# Side-chain changes in a minibinder for adenosylmethionine decarboxylase

The starting design is a 67-residue minibinder with two helices joined by a loop. It has no well-defined position on its target, adenosylmethionine decarboxylase from Candidatus Bathyarchaeota archaeon, so none of its side chains has a dependable partner there. Nothing here is measured: structures and outcomes alike are computed predictions.

Target sequence: MIGVHLIIDGVLHHRVDKEVGIRILTELPALIGMKILAGPLVVEGLPENPGWTGFVIIDKSHIAIHTFHDGNGVCIDVFSCKTFNEEVVSCYLKKHLPLKKVKSQVLERSEK

Starting binder sequence: NNMSEEEKEEYIEDVIDEAYEQGYRIEDNARRMLRRGDDPEEVKRQARQAMEFAKSHAKDRIEAALQ

Co-folded model of the target and the binder:
């Protein structure tokens, strides 16, 4: 197994600011037993695509968050080269994001 | 929220059912981590953290519905 990819798609009750993204990307790596190597970096999208993208680099791994202010969508990727309890991430996000609905999927990454 | 008493009861039951389902997933994930050879103390820490978050979330939702 090369890694585990947790994919979370959701809809927010209301928009969240970039500062929320910075907080999540700062706190999540430690929750899954990983250390930040670079970032977090959070940037606003182009005016015609309102929302923001956040990203943090961890050891051969990453966490990304994308918000879509038109429709209050949110997409979150947690890719780790180590296993982690995905419910730690899901439960944390339900507490720190105003999620109206959410779906998640776990993909194992491997040569086989 | 102006839910009827019947709607409040149904909502609270849903919250409890969701919490049970979360608990099963947390345990299942912990077992998978152990079978892959992960450090048992880190497996326990992550499972406990998930349980704490899940319990806190369920409590907040129930308290909000009862107000």
């Amino acid at each position: 197994m090369i890694g585990v990819h947790l994919i979370i798609d959701g809809v927010l009750h209301h928009r969240v600011d970039k500062e929320v993204g910075i907080r999540i990307l700062t706190e999540l790596p430690a929750l899954i037993g990983m250390k930040i190597l670079a970032g977090p970096l959070v940037v606003e999208g182009l005016p015609e695509n309102p929302g923001w993208t956040g990203f943090v680099i961890i050891d051969k791994s990453h966490i990304a968050i994308h918000t879509f202010h038109d429709g209050n969508g949110v997409c979150i990727d947690v890719f780790s080269c180590k296993t982690f309890n995905e419910e730690v991430v899901s439960c944390y996000l339900k507490k720190h994001l105003p999620l109206k609905k959410v779906k998640s999927q776990v993909l194992e990454r491997s040569e086989k | 929220n102006n839910m009827s008493e019947e709607e409040k009861e149904e909502y609270i039951e849903d919250v409890i059912d969701e919490a049970y389902e979360q608990g099963y997933r947390i345990e299942d994930n912990a077992r998978r981590m152990l079978r892959r050879g992960d450090d048992p103390e880190e497996v326990k820490r992550q499972a406990r953290q998930a349980m704490e978050f899940a319990k806190s979330h369920a409590k907040d939702r129930i308290e909000a519905a009862l107000q």

Each trial makes one or more substitutions in the incumbent, the best binder so far, and is judged against it. Substitutions are always in the binder, and target residues are identified as such.

## Along the two binder helices

Trial 1 is N29R, which replaces a short, neutral amide in helix 1 with a long, positive side chain. The asparagine has no assignable partner on the target. In a word, the prediction for N29R is worse. The variant also lacks a reliable placement, so no contact explains the loss, and the starting design stays.

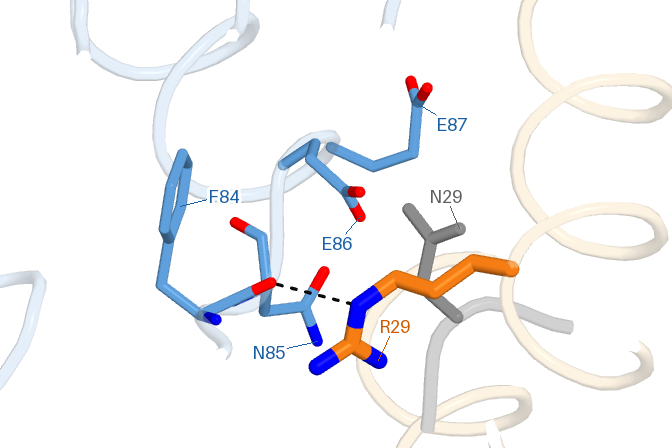
N29R beside target F84, N85, E86 and E87, with the old side chain in gray, the new one in orange and target residues in blue. Each close-up shows one of several predicted models, with close polar atoms joined by dashes; the discussion ignores those that don't recur across predictions.

Trial 2, F53Y, adds a hydroxyl to an aromatic ring in helix 2 that has no established contacts. Predicted binding after F53Y is, tentatively, about unchanged. Tyrosine keeps the ring and adds a way to hydrogen bond, but that alone does not settle the binder onto a site. The substitution is not kept.

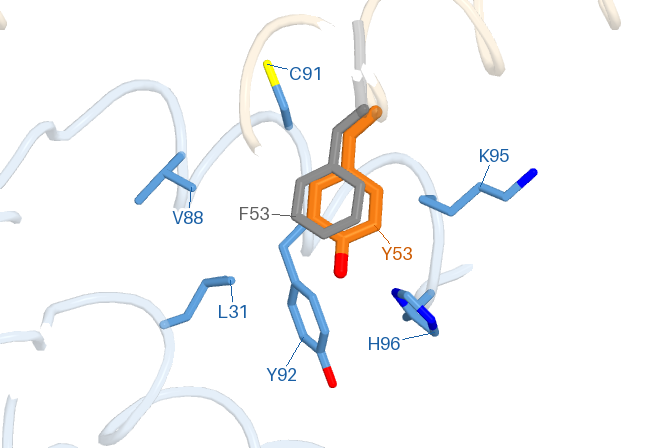
F53Y with target L31, V88, C91, Y92, K95 and H96.

Trial 3 combines R25P in helix 1 with R45I+A50L in helix 2, at positions with no known partners. This variant is predicted to engage the target less strongly than the incumbent does, and its placement is uncertain. Proline lacks the backbone NH that a helix uses for hydrogen bonding, so it may disturb helix 1, but its effect cannot be separated from those of the two new hydrophobic residues.

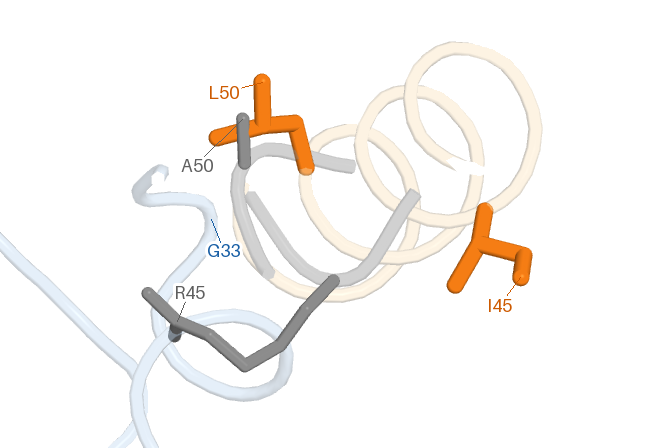
A50L and R45I near target G33, with the old binder superimposed on the variant's pose.

Trial 4, S56H, exchanges a small helix 2 hydroxyl, with no defined contact, for an imidazole ring. The computed effect is best summed up as neutral. Histidine offers more surface and different hydrogen bonding, yet no dependable interface appears, and serine remains.

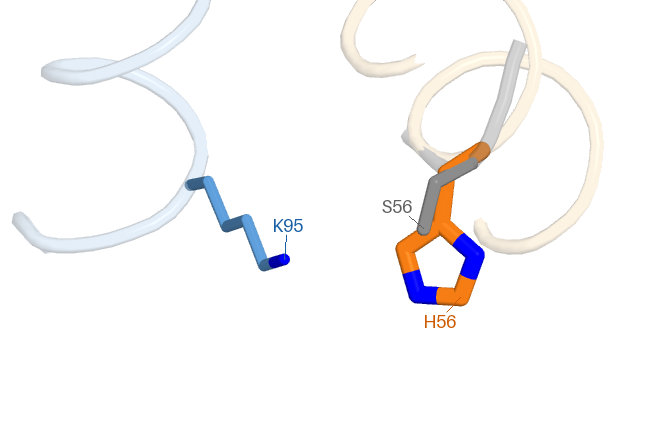
S56H next to target K95.

Trial 5 is N29G+A54L+H57Q, which removes a side chain from helix 1 and alters two in helix 2. None of the three has a traceable contact. Modelled binding after these substitutions is tentatively reduced, and the binder still has no clear site. Glycine's flexibility tends to destabilize helices, which could contribute, although the trial does not isolate it.

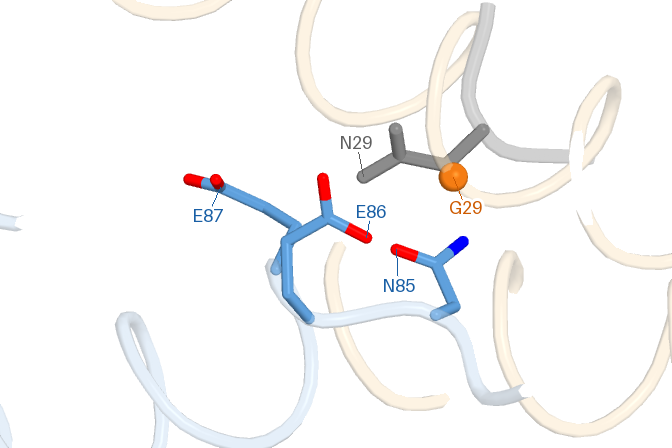
N29G alongside target N85, E86 and E87.

Trial 6, I26F+E42F+H57D, puts a phenylalanine on each helix and an acid on helix 2, replacing residues whose partners are undetermined. The variant is expected to hold the target less strongly than the incumbent does. Aromatic rings generally help when they have a matching surface to lie against, and no convincing fit emerges here. The responsible substitution is unknown.

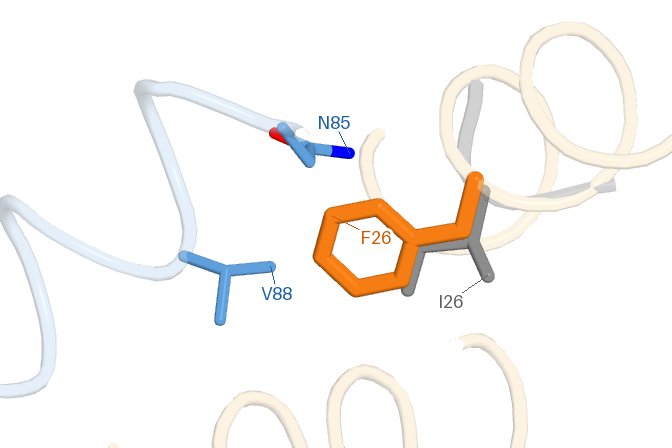
I26F with target N85 and V88, the old binder overlaid on the new pose.

Trial 7 makes Q22V+M33N in helix 1 and A54I in helix 2, again with no earlier contacts to go on. The one-word prediction is worse, and the docking stays ambiguous. Valine and isoleucine branch close to the backbone, and all three new residues favor helices less than the ones they replace. A less stable fold is therefore one possible cause.

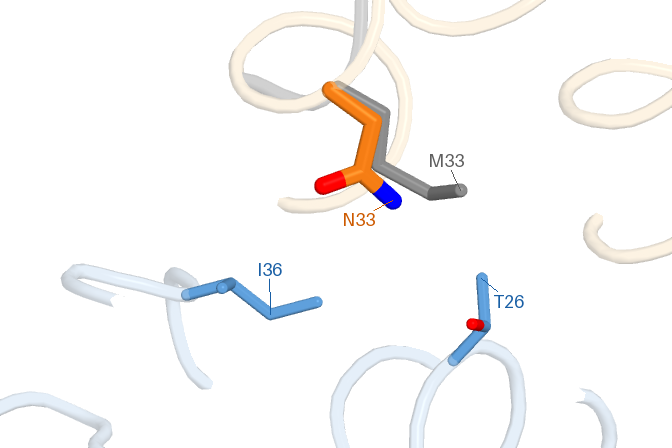
M33N with target T26 and I36, the old binder aligned to the new pose.

## The connecting loop and its flanking helices

Trial 8, R48K, keeps a positive charge in helix 2 while trading a guanidinium group for an amine. The arginine has no identified target partner. Predicted binding after R48K is tentatively lower. With neither version securely placed, contacts cannot account for the result of so conservative a change.

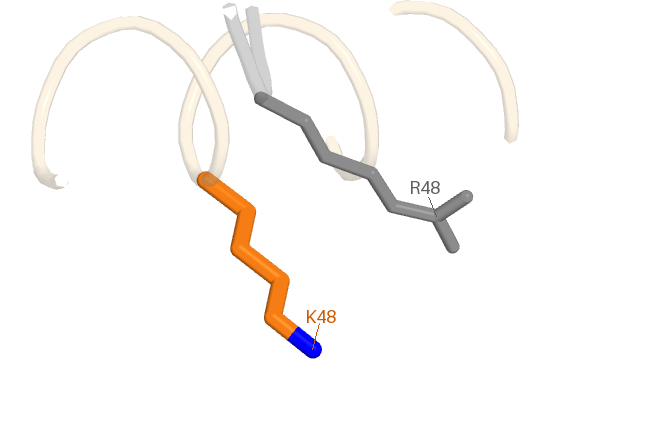
R48K with the old binder laid over the new pose and no target residue close enough to draw.

Trial 9 is R36F, near the loop end of helix 1, where an arginine without a defined contact becomes a hydrophobic ring. The R36F variant engages the target less strongly than the incumbent in the prediction. The phenylalanine finds no reproducible site, and this trial alone cannot distinguish the lost charge from the added ring.

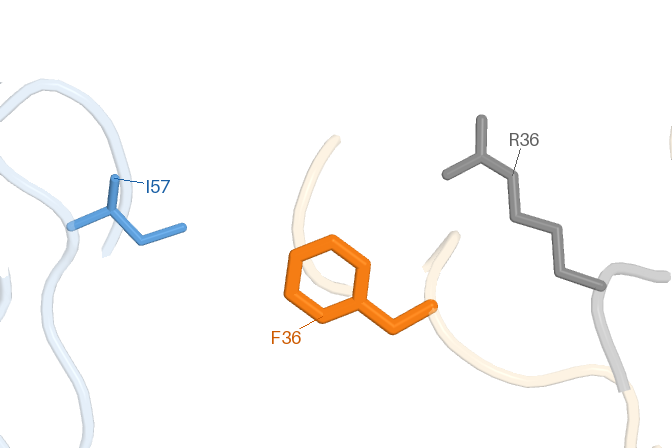
R36F near target I57, with the old binder superimposed on the new pose.

Trial 10, R36V, replaces the same unassigned arginine with a small, branched hydrophobic residue. In short, the prediction is worse. There is again no trustworthy interface to inspect, but a loss with valine as well as phenylalanine suggests that ring bulk is not the whole problem.

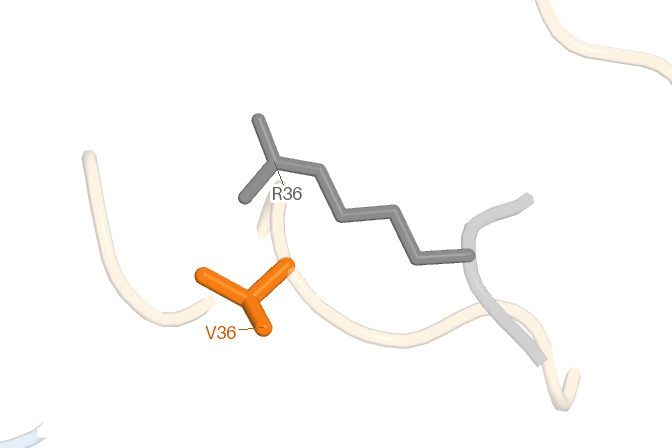
R36V with the old binder overlaid on the new pose and no target residue within drawing range.

Trial 11, I26S+D38S+Q46L, spans helix 1, the loop and helix 2. It replaces a hydrophobic residue, an acid and an amide, none with a settled partner. Computed binding after the three substitutions appears reduced. The variant redistributes polar and nonpolar surface without gaining a definite site, and the cause of the loss is unresolved.

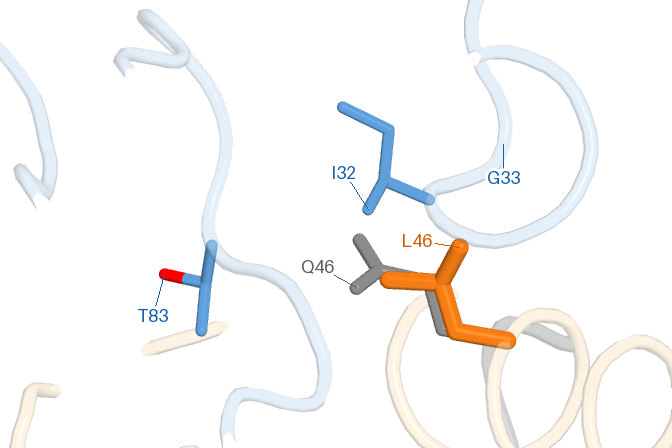
Q46L with target I32, G33 and T83, the old binder aligned to the new pose.

Trial 12 returns to the arginine near the loop, still without known contacts, with R36H. This variant is predicted to bind less strongly than the incumbent, and its position remains unclear. Histidine is polar but mostly uncharged at neutral pH. Since phenylalanine, valine and histidine all lose ground, arginine's charge or reach may be what matters here.

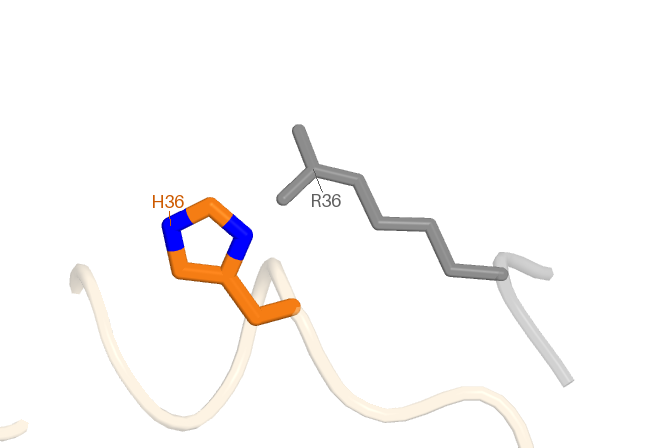
R36H with the old binder placed on the new pose and no target residue near enough to show.

Trial 13 is Q22K+R45Q+S56Q+R61K, which rearranges polar and positive side chains on both helices, all without assigned partners. The computed verdict, in a word, is worse. Net charge is unchanged, so charge placement or side-chain shape may matter, but there is no reliable complex in which to check.

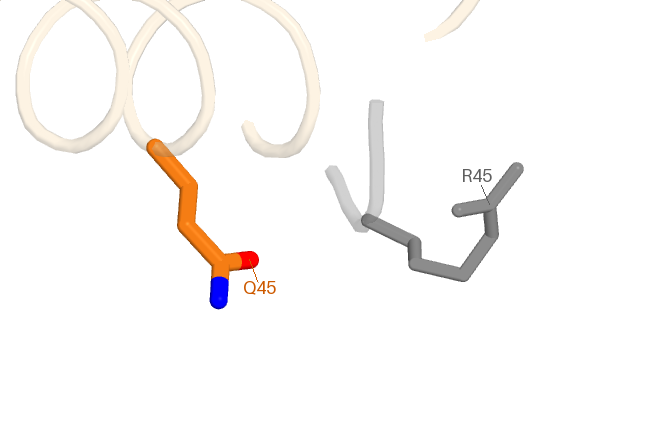
R45Q with the old binder superimposed on the new pose and no target residue in drawing range.

Trial 14, A30N, puts an amide in place of a helix 1 alanine that has no established contact. Predicted binding after A30N is tentatively weaker. The placement is still doubtful, and asparagine's poorer fit to a helix is only a possible explanation. The starting design remains the incumbent.

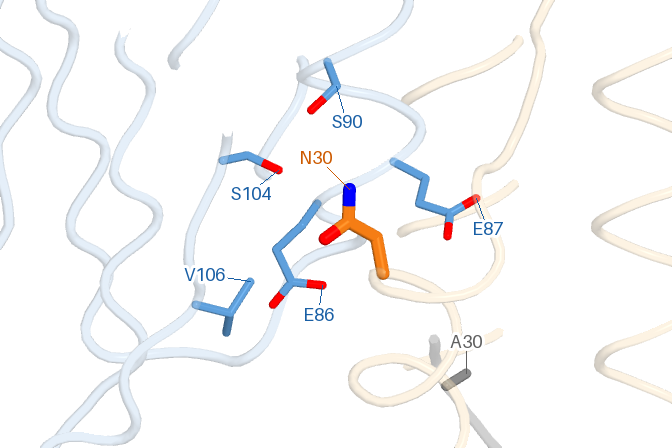
Binder A30N with target E86, E87, S90, S104 and V106, the old binder overlaid on the new pose.

## Binder positions 29 and 53 and their neighbors

Trial 15 is N29R+L34I+E52K+F53Y, with two substitutions on each helix and no dependable contacts for the old residues. This variant is predicted to engage the target more strongly than the incumbent does, and all four substitutions carry forward.

The binder now has a defined site. Its R29 lies against target N85 and E86 and forms a salt bridge with E86. Its Y53 nestles among target L31, C91, Y92, K95 and H96, where rings and nonpolar side-chain segments suit an aromatic partner. Binder I34 and K52 make no lasting target contact.

The bridge and the aromatic packing plausibly anchor one helix each. However, N29R alone is predicted to be worse and F53Y alone about neutral, so neither is sufficient. They may need each other, or support from L34I or the charge reversal E52K, and the gain belongs to the set.

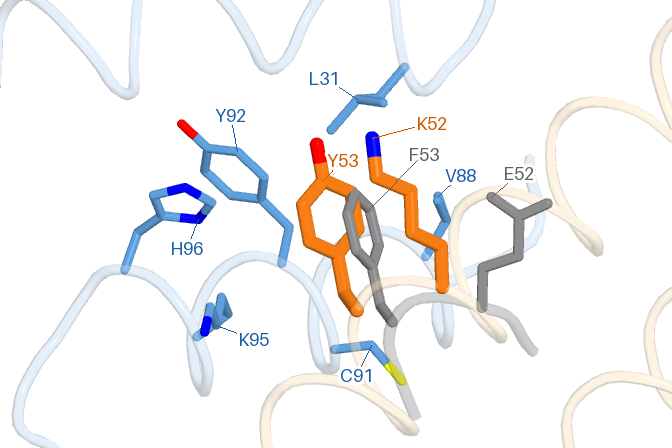
F53Y and E52K with target L31, V88, C91, Y92, K95 and H96.

Trial 16, R29K+A30I+M33K+R36N, changes a strip of helix 1. In the incumbent, binder R29 contacts target N85 and pairs with E86, while binder A30 grazes target N85. Binder M33 rests on target F84 and N85, and binder R36 on target M1. Summed up, the prediction is far worse, and the incumbent stays.

The variant loses its defined position. Lysine keeps the charge at position 29 but lacks arginine's broad hydrogen-bonding group, and at position 33 it brings a charge to a methionine's place against an aromatic residue. Isoleucine may crowd target N85, and asparagine may be too short to reach target M1. Any of these could contribute.

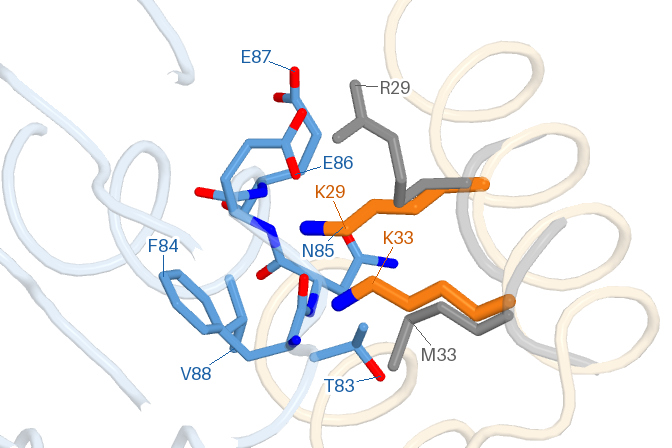
R29K and M33K with target T83 through V88, the variant superimposed on the earlier design's pose.

Trial 17 is R25K+Y53N+S56E. Binder R25 lies against target E87 and forms a salt bridge with it, though it also sits near the like charge of target K94. Binder Y53 occupies the patch around target L31 and Y92, and binder S56 touches and hydrogen bonds to target K95. Predicted binding after these substitutions is greatly reduced, and none is kept.

No reliable placement survives. Loss of the tyrosine's packing is a plausible cause, since asparagine cannot cover the same surface, but the other two substitutions may share the blame. A glutamate near target K95 might look attractive on charge alone, yet it does not rescue this combination.

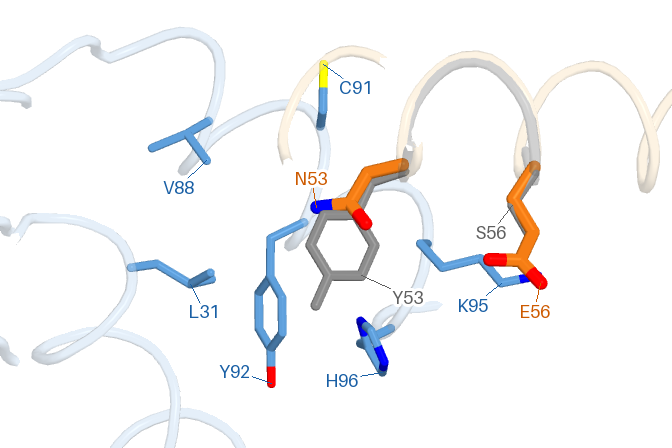
Y53N and S56E with target L31, V88, C91, Y92, K95 and H96, the variant overlaid on the earlier design's pose.

## Off and on the contact face

Trial 18, V15A+R48K+M51K, changes one residue in helix 1 and two in helix 2, none of which consistently touches the target. The variant is modelled as engaging the target more strongly than the incumbent does, and it takes over with all three substitutions.

The new side chains make no persistent contact either. Elsewhere, binder E18 gains a salt bridge to target K94, and binder H57 gains a hydrogen bond to that lysine's backbone. The effect therefore seems indirect, perhaps through a small adjustment in how the helices sit. R48K alone is predicted to hurt the starting design, so its presence here does not show that it helps.

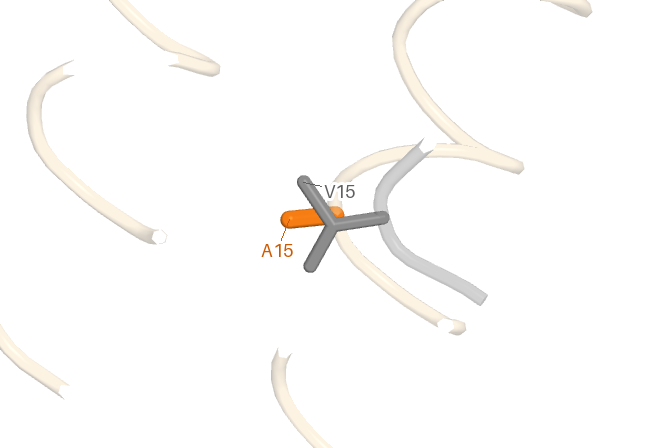
V15A, with no target residue close enough to be drawn.

Trial 19, A50G, removes the methyl group of a helix 2 alanine that presses against target V88. Put briefly, the prediction is far better, and the substitution is kept.

Binder G50 only brushes target V88 and C91, while binder I26, on the other helix, now packs against both. Removing the methyl probably lets the target helix come closer, exchanging a small contact for a fuller hydrophobic fit. Glycine usually costs helix stability, but here the space appears to be worth more. The loss with the bulkier A50L in trial 3 is compatible with this reading, although that variant has other substitutions and no defined site.

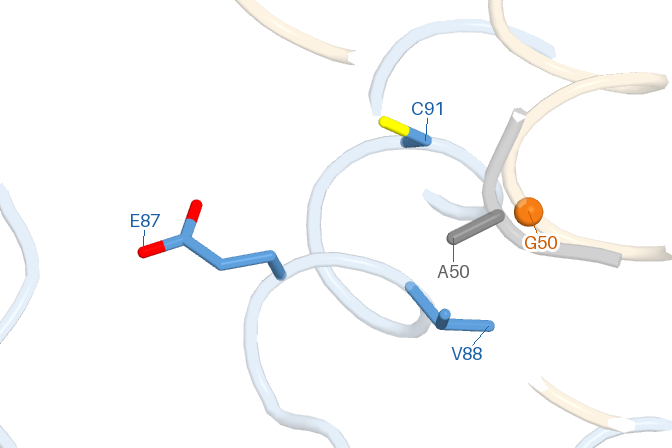
A50G with target E87, V88 and C91.

## The whole interface

The best design is the product of trial 19, carrying V15A+N29R+L34I+R48K+A50G+M51K+E52K+F53Y. It is predicted to be far better than the starting design, and its interface is modelled with confidence.

Final binder sequence: NNMSEEEKEEYIEDAIDEAYEQGYRIEDRARRMIRRGDDPEEVKRQAKQGKKYAKSHAKDRIEAALQ

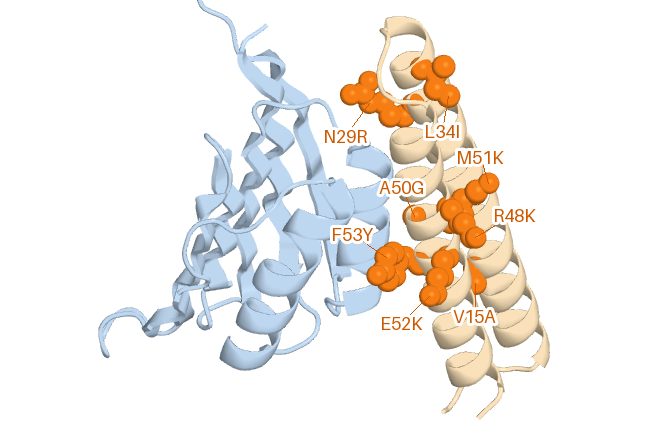
The final complex, with the target in pale blue, the binder in pale orange and side chains that differ from the start as orange spheres.

The predictions favor a close, largely nonpolar fit against the target helix running from E86 to H96. Binder position 53 suits an aromatic ring, here tyrosine, among target L31, C91, Y92, K95 and H96. Position 26 suits a hydrophobic residue such as isoleucine against target E87, V88 and C91, and methionine at position 33 covers target F84 and N85. Glycine at position 50, which seems to make room for this fit, is the only gain isolated by a single substitution.

Around that center, the favored design matches the target's charges. Binder R25 and R29 pair with target E87 and E86, respectively, while binder E18 and D60 pair with target K94 and K95. Hydrogen bonds run from binder S56 to target K95 and from binder D38 to target T83. Binder R29, R45 and Q46 also bond to the target backbone, at F84, at A30 and L31, and at N85, respectively. These contacts are modelled, but their individual worth in this interface is untested.

The predictions argue against adding bulk at position 50 and against replacing the arginine at position 36 with an uncharged residue. They also disfavor combinations that swap the interface arginines for lysines while putting polar or charged residues at position 33 or 53. Above all, they favor keeping the contacts of both helices together, with enough room at the center for the nonpolar surfaces to meet.